Designing a minibinder against the PBSX protein XkdM

Our target is the bacterial phage-like element PBSX protein XkdM: MSIEEAFSLRDQFGWTPAPDNGRFFVTPVSNGEEDGSIGRDVSNKMYVSRINFNLTTRVTGDTNDVFDSSLRSTYLTYVNKLKSIYGVGKVDSDDNVETIIWYLPSRASVDLGITKKFISATIESPEMTDLTEAEEKYFAEGGEF

Our starting design is an 82-residue minibinder: MKLKVFLGKFDKGLSIEEIVDIIVLIILILAALFPPKKKKVYSEEELKEMMKKSRKERIIQQLLRYFEGSEEYKEERKELKD

Predicted complex (target, then binder):
Amino acid sequence: MSIEEAFSLRDQFGWTPAPDNGRFFVTPVSNGEEDGSIGRDVSNKMYVSRINFNLTTRVTGDTNDVFDSSLRSTYLTYVNKLKSIYGVGKVDSDDNVETIIWYLPSRASVDLGITKKFISATIESPEMTDLTEAEEKYFAEGGEF
Amino acid sequence: MKLKVFLGKFDKGLSIEEIVDIIVLIILILAALFPPKKKKVYSEEELKEMMKKSRKERIIQQLLRYFEGSEEYKEERKELKD
């Protein structure tokens, strides 16, 4: 996918580019924040490495527990729909984020993540998959960076 | 009918289920538009160079994924060049 194709899709979806850099954009859930993003491929900046956008408006304030159960229910709804399309998925979690990732036959990836505040989706290029796999192998074999 | 007009008004007259289905469709469209590629093999030197070049984009992605503070994201974004 080229950057120009991604800009066309952004506009067709009704997402609003940031004035200073159109690789960042506002969605209906952004509440005016330019928190959607289009990444450039590091080897060829004319091509997309990733697209990221939020599925829910970020929660603010100190009453997070009330919103956590509704946010979790929304996350499970999206996860179940994507499981029916892409299969089981690969779950990972730490103290702050839970994610699920599917690798497509093209080697592109689809990723959903949930924090205490919001849900996001990330789509990454086959080139990003190759880089991630190479990095994981390098560090698993005791490589240093 | 333009897709932009439809999506630009999805918060009106649509059920939550319809909104979820539209967002899932957007994800499917975006994912389907990456053409298949043969797996690339990296030498150690190539891999280290790629990790250095990708560092700023990775910082932005971490800020978007892990932090609630949009001000930190905005500060890091200002340092990106087109």

The site is extensive. The binder's second helix lies against a largely hydrophobic target surface that includes F13, F53, Y78 and I123. Its third helix runs from the target helix bearing Y138 to a polar strand surface around N52 and D111, and its fourth reaches target F24 and E34. Every structure and effect we discuss is computed from models of the interface, and none is measured.

Round 1. Our first mutant carries L3Q and K4L, and we classify it as affinity-neutral in prediction. In the binder's first helix, position 3 trades a faint contact with target Q12 for one with V66, while position 4 leaves Q12 and just grazes S70. Binder V5 gains contacts with target T56, F67 and S70. The helix seems to find different partners without finding better ones, and the starting design remains the current lead.

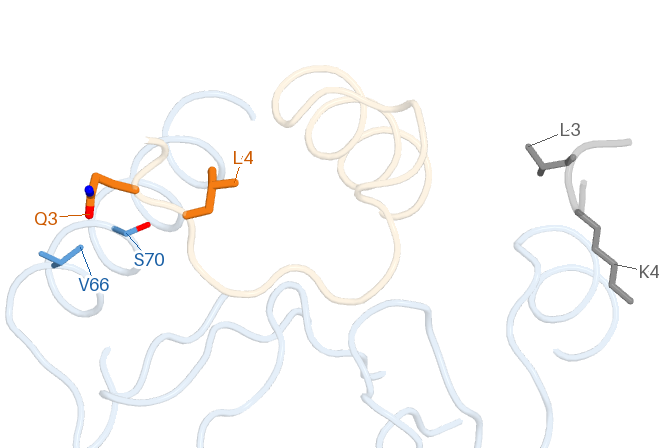
L3Q and K4L near target V66 and S70, with the old binder laid onto the new pose, old side chains gray, new ones orange and target residues blue. Each close-up shows one of several predicted models, with close polar atoms joined by dashes; the text follows the consensus of the predictions, so the two can differ.

Round 2. Here's the takeaway for K4N with E44K: predicted binding holds steady. The asparagine gives up the contact with target Q12, while position 44, in the third helix, rests against target Y138 with either charge. That contact probably depends on the carbon stem that glutamate and lysine share. We keep neither mutation.

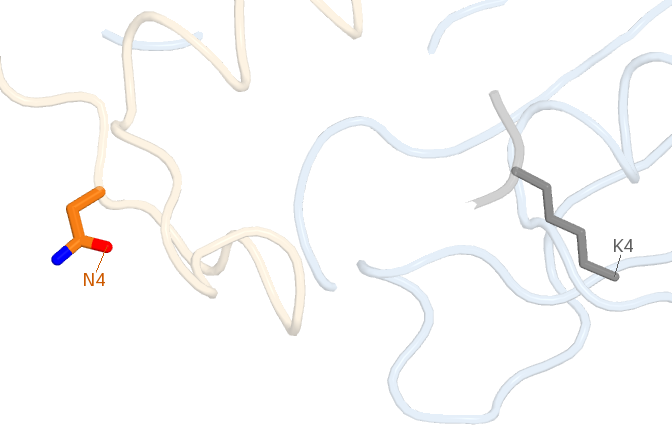
K4N, with the old binder laid onto the new pose and no target residue close enough to draw.

Round 3. We modify the binder through I26M and F34A, and its predicted affinity falls sharply. In the second helix, methionine keeps target F13, W15 and F53 and reaches L9, I51 and I123. But the loop residue F34 had nestled among target M1, V48, A108, I123, S125 and P126, and alanine only brushes S106 and E127. The pose shifts, and binder D21 loses its salt bridge to target K81. Emptying that pocket is a plausible cause, though we cannot separate the mutations. Both are dropped.

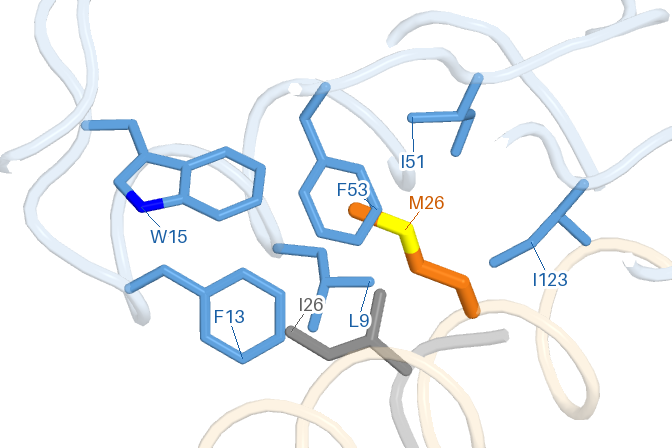
I26M among target L9, F13, W15, I51, F53 and I123, with the old binder laid onto the new pose.

Round 4. Set against the current lead, the Q62R variant comes out even in predicted affinity. Neither side chain at this third-helix position makes lasting contact with the target, so the added charge apparently has nothing to work on. Q62 stays.

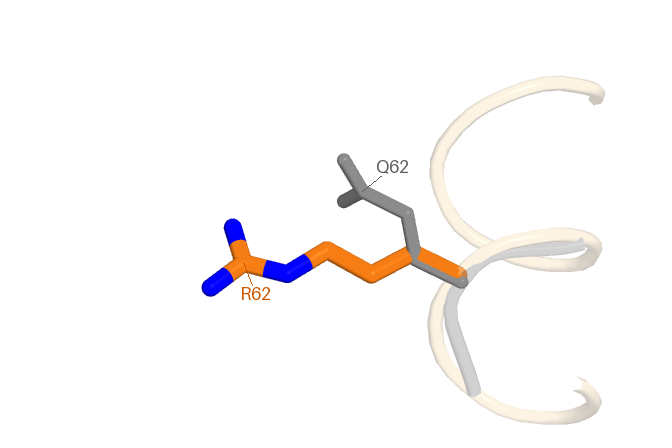
Q62R, with no target residue near enough to be shown.

Round 5. The next mutant, I23H with R55Q, is classed as affinity-enhancing by the prediction. In the second helix, histidine preserves isoleucine's contacts with target L55 and Y78 and adds a hydrogen bond to Y78. A ring with polar nitrogens can suit a tyrosine, which offers both a flat face and a hydroxyl. In the third helix, R55 had no stable partner, and glutamine lightly touches target F145. The hydrogen bond is a tempting explanation, but neither mutation is tested alone. Both enter the current lead.

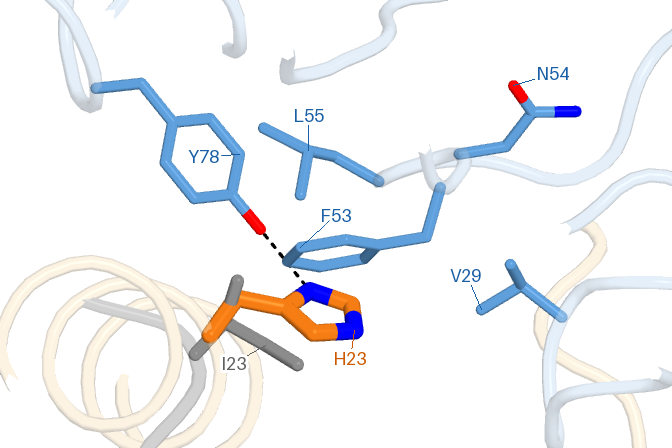
I23H beside target V29, F53, N54, L55 and Y78.

Round 6. For I26T, the takeaway is that modelled binding holds steady. Threonine meets the same aromatic target residues as isoleucine, F13, W15 and F53. Both side chains branch close to the backbone, which may let the smaller, more polar one stand in. We keep I26.

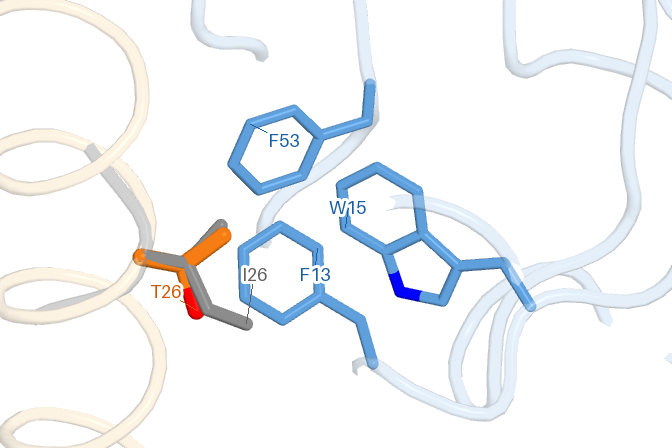
I26T with target F13, W15 and F53.

Round 7. With L7A and F67Y, the binder's computed affinity stays level. L7, in the first helix, only skims target P28, V29 and T57, so alanine has little to lose. In the loop after the third helix, binder F67 lies against target R58 and F118, whereas tyrosine retains just a light touch on R58. Binder E57 gains a salt bridge to target R50, which might compensate. Neither mutation is retained.

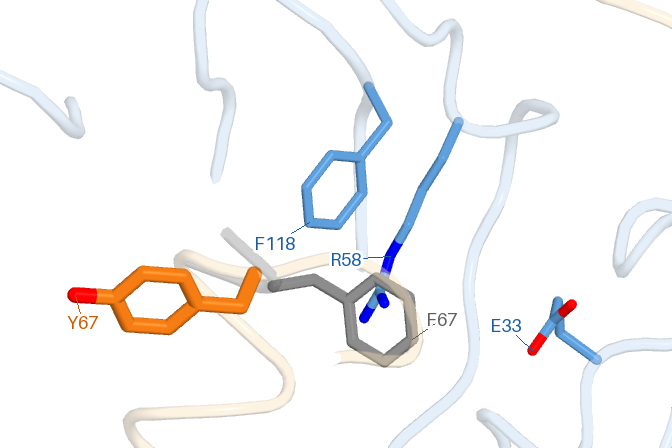
F67Y near target E33, R58 and F118.

Round 8. The variant with R77H and D82E comes out behind the current lead in predicted affinity. In the fourth helix, R77 forms salt bridges with target D20 and E34. Histidine, shorter and mostly uncharged, loses them, although it still contacts F24 and E34 and hydrogen-bonds to the E34 backbone. At the binder's tip, D82 pairs with target R23 and R40, but glutamate holds neither despite its matching charge. Either loss could matter, and we discard both mutations.

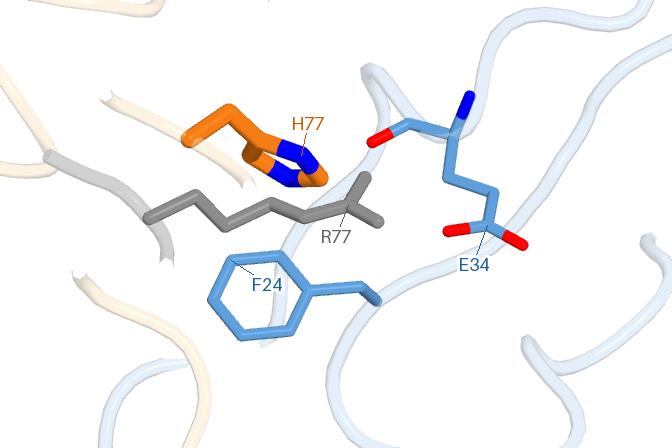
R77H by target F24 and E34, with the old binder laid onto the new pose.

Round 9. Our classification for D21N is affinity-neutral, as predicted. This second-helix aspartate forms a salt bridge with target K81, and asparagine replaces it with a hydrogen bond. A neutral polar partner appears sufficient for that lysine. D21 remains.

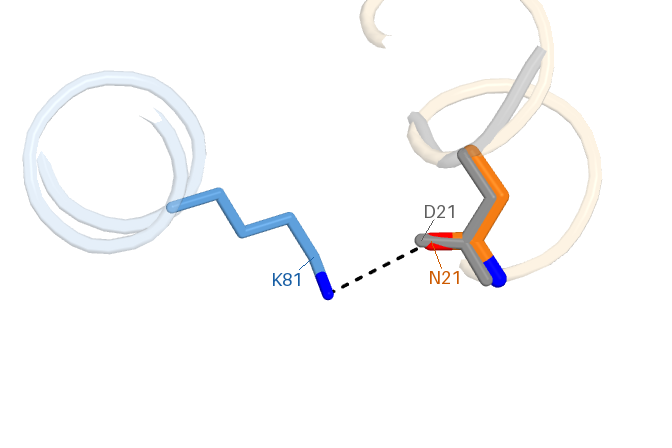
D21N and target K81.

Round 10. Here's the takeaway for F67W: predicted binding improves. Tryptophan keeps this loop's contacts with target R58 and F118 and extends to E33 and D35. Binder Y73 also gains contact with target E34 and D35. Since tyrosine brought no gain in round 7, the benefit may come from the broader double ring, which can lie along an arginine while reaching the neighbouring loop. W67 joins the current lead.

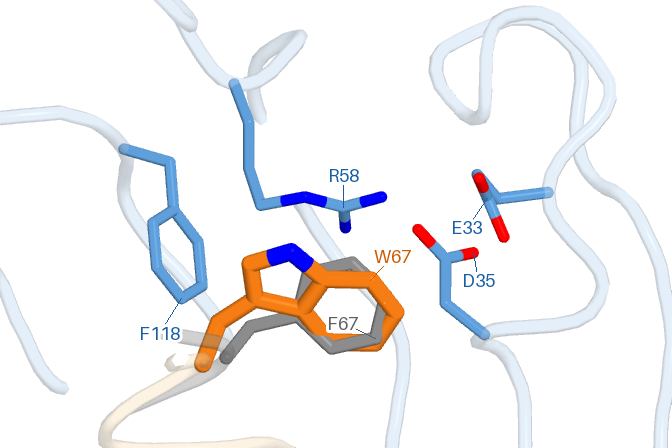
F67W among target E33, D35, R58 and F118.

Round 11. Through L28V and R65G we change the second and third helices, and the expected affinity falls. Valine keeps target I85 but no longer reaches Y86. R65 had lain against target V97 and G113, formed a salt bridge with D111 and hydrogen-bonded to S120 and T122. Glycine gives all of that up for glancing contacts, and it also tends to destabilize helices. This round cannot apportion the loss, and both mutations are dropped.

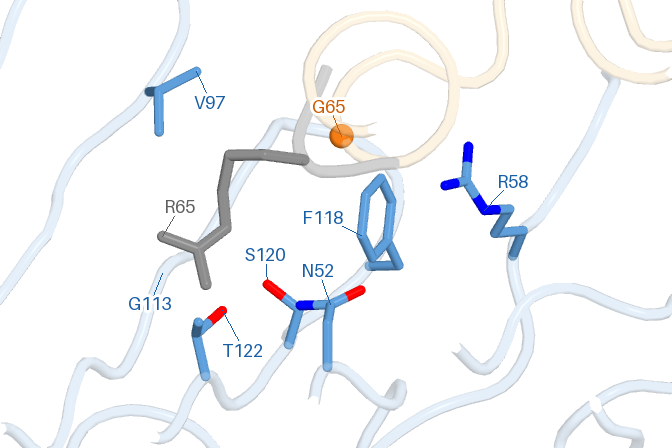
R65G with target N52, R58, V97, G113, F118, S120 and T122.

Round 12. The predicted affinity of the V20I variant comes out even with the current lead. The slightly larger side chain in the second helix keeps target Y78 and K81 and adds T77. There seems to be room for the extra carbon but little reward, so V20 stays.

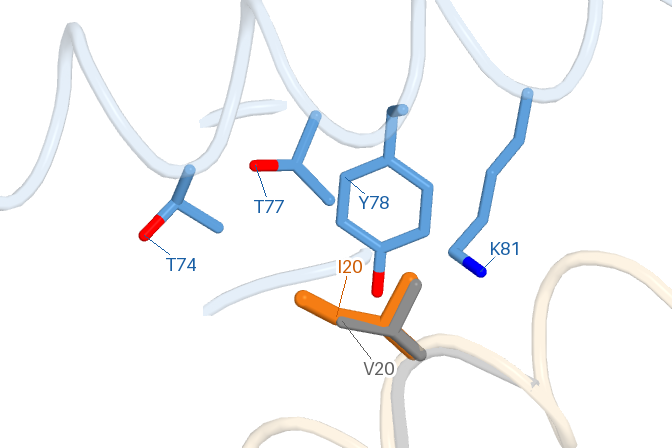
V20I beside target T74, T77, Y78 and K81.

Round 13. The mutant combining V20I and M51A is predicted to be affinity-reducing. I20 makes the same contacts as in round 12, where it was neutral, which points us to M51A. In the third helix, methionine spans target E135, Y138, F139 and F145, while alanine falls short of both phenylalanines. A long, flexible hydrophobic chain probably fills this aromatic patch better. The current lead is unchanged.

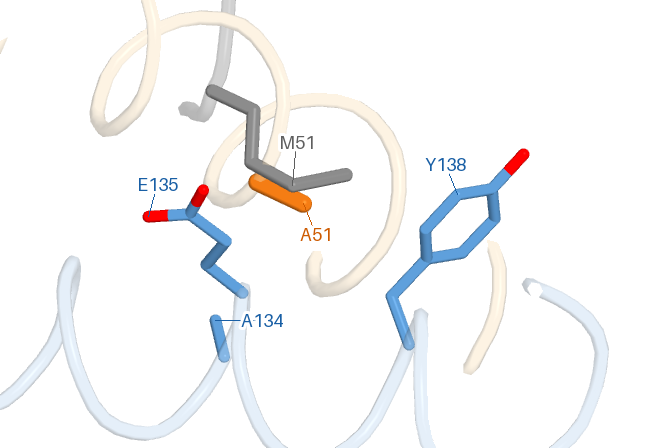
M51A near target A134, E135 and Y138, with the old binder laid onto the new pose.

Round 14. The message from R65L is that modelled binding deteriorates. Leucine retains target V97 but cannot supply the salt bridge to D111 or the hydrogen bonds to S120 and T122. Nearby, binder Q61 loses target N52 and bonds to S37. Because this mutation comes alone and leucine favors helices, we can infer that arginine's polar network matters, which also fits round 11. We keep R65.

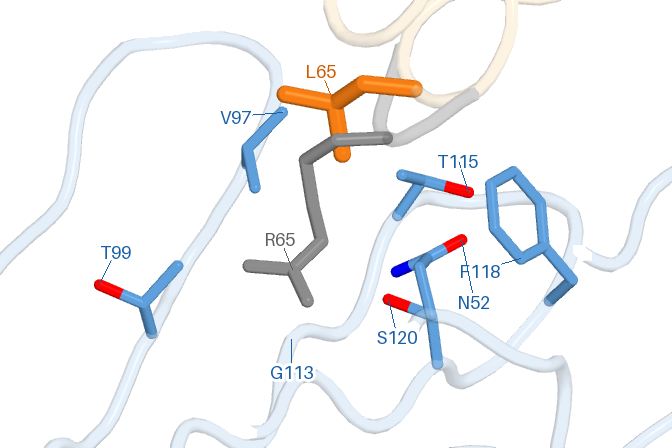
R65L with target N52, V97, T99, G113, T115, F118 and S120.

Round 15. When R65K and Y73R modify the binder, its predicted affinity falls. Lysine preserves the charge and a hydrogen bond to target S120, yet loses D111 and T122, perhaps because it lacks arginine's forked tip. In the fourth helix, Y73 had rested on target F24, E34 and D35 and bonded to the E34 backbone. Arginine instead pairs with target E33, and sits close to the like charge of target R58. Either mutation could contribute, and neither is kept.

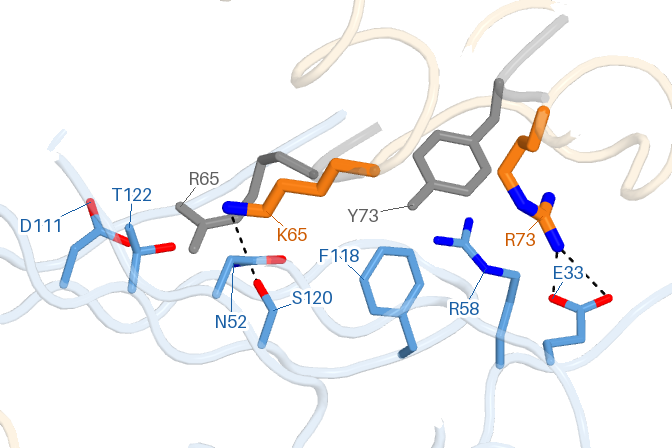
R65K and Y73R among target E33, N52, R58, D111, F118, S120 and T122.

Round 16. Set against the current lead, the Y73W variant comes out behind in computed affinity. Tryptophan still contacts target E34 and D35, but loses F24 and the hydrogen bond to the E34 backbone. Arginine lost those too, suggesting that this spot suits tyrosine's particular ring and hydroxyl. Y73 stays.

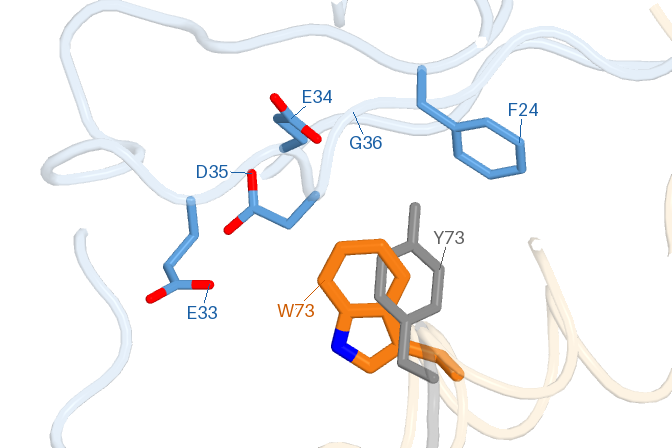
Y73W beside target F24, E33, E34, D35 and G36.

The best design overall carries I23H, R55Q and F67W. It is predicted to bind better than the start, with a confidently modelled interface: MKLKVFLGKFDKGLSIEEIVDIHVLIILILAALFPPKKKKVYSEEELKEMMKKSQKERIIQQLLRYWEGSEEYKEERKELKD

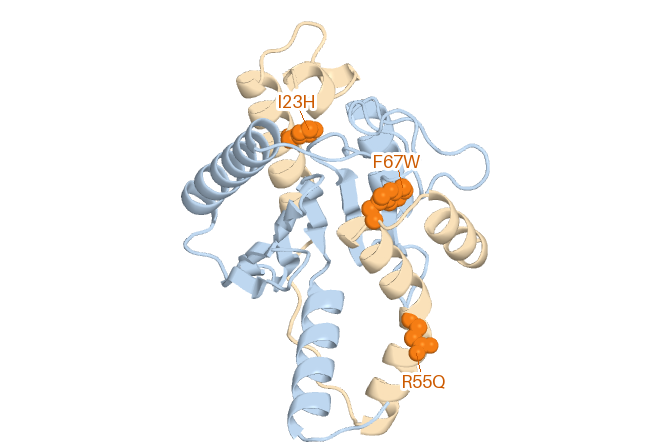
The whole final complex, with the target pale blue, the binder pale orange and side chains that differ from the start as orange spheres.

So what does this target want? The predictions favor a hydrophobic second helix, with binder positions 26 to 30 covering the surface around target F13, F53, I85 and I123, although threonine is tolerated at 26. They favor a long hydrophobic side chain at 51 for target F139 and F145, arginine at 65 for D111, S120 and T122, tryptophan at 67 for R58 and F118, and tyrosine at 73 for F24 and the E34 backbone.

On the evidence of paired mutations only, they also favor histidine at 23 beside target Y78 together with glutamine at 55, a large aromatic at 34, and the salt bridges of binder R77 and D82. Positions 3, 4, 7, 20, 21, 44 and 62 accept the changes tried with little predicted effect.

The models caution against shrinking side chains that fill hydrophobic pockets and against breaking up polar networks. They also caution against assuming that a similar residue will do: tryptophan helps predicted binding at 67 and hurts it at 73.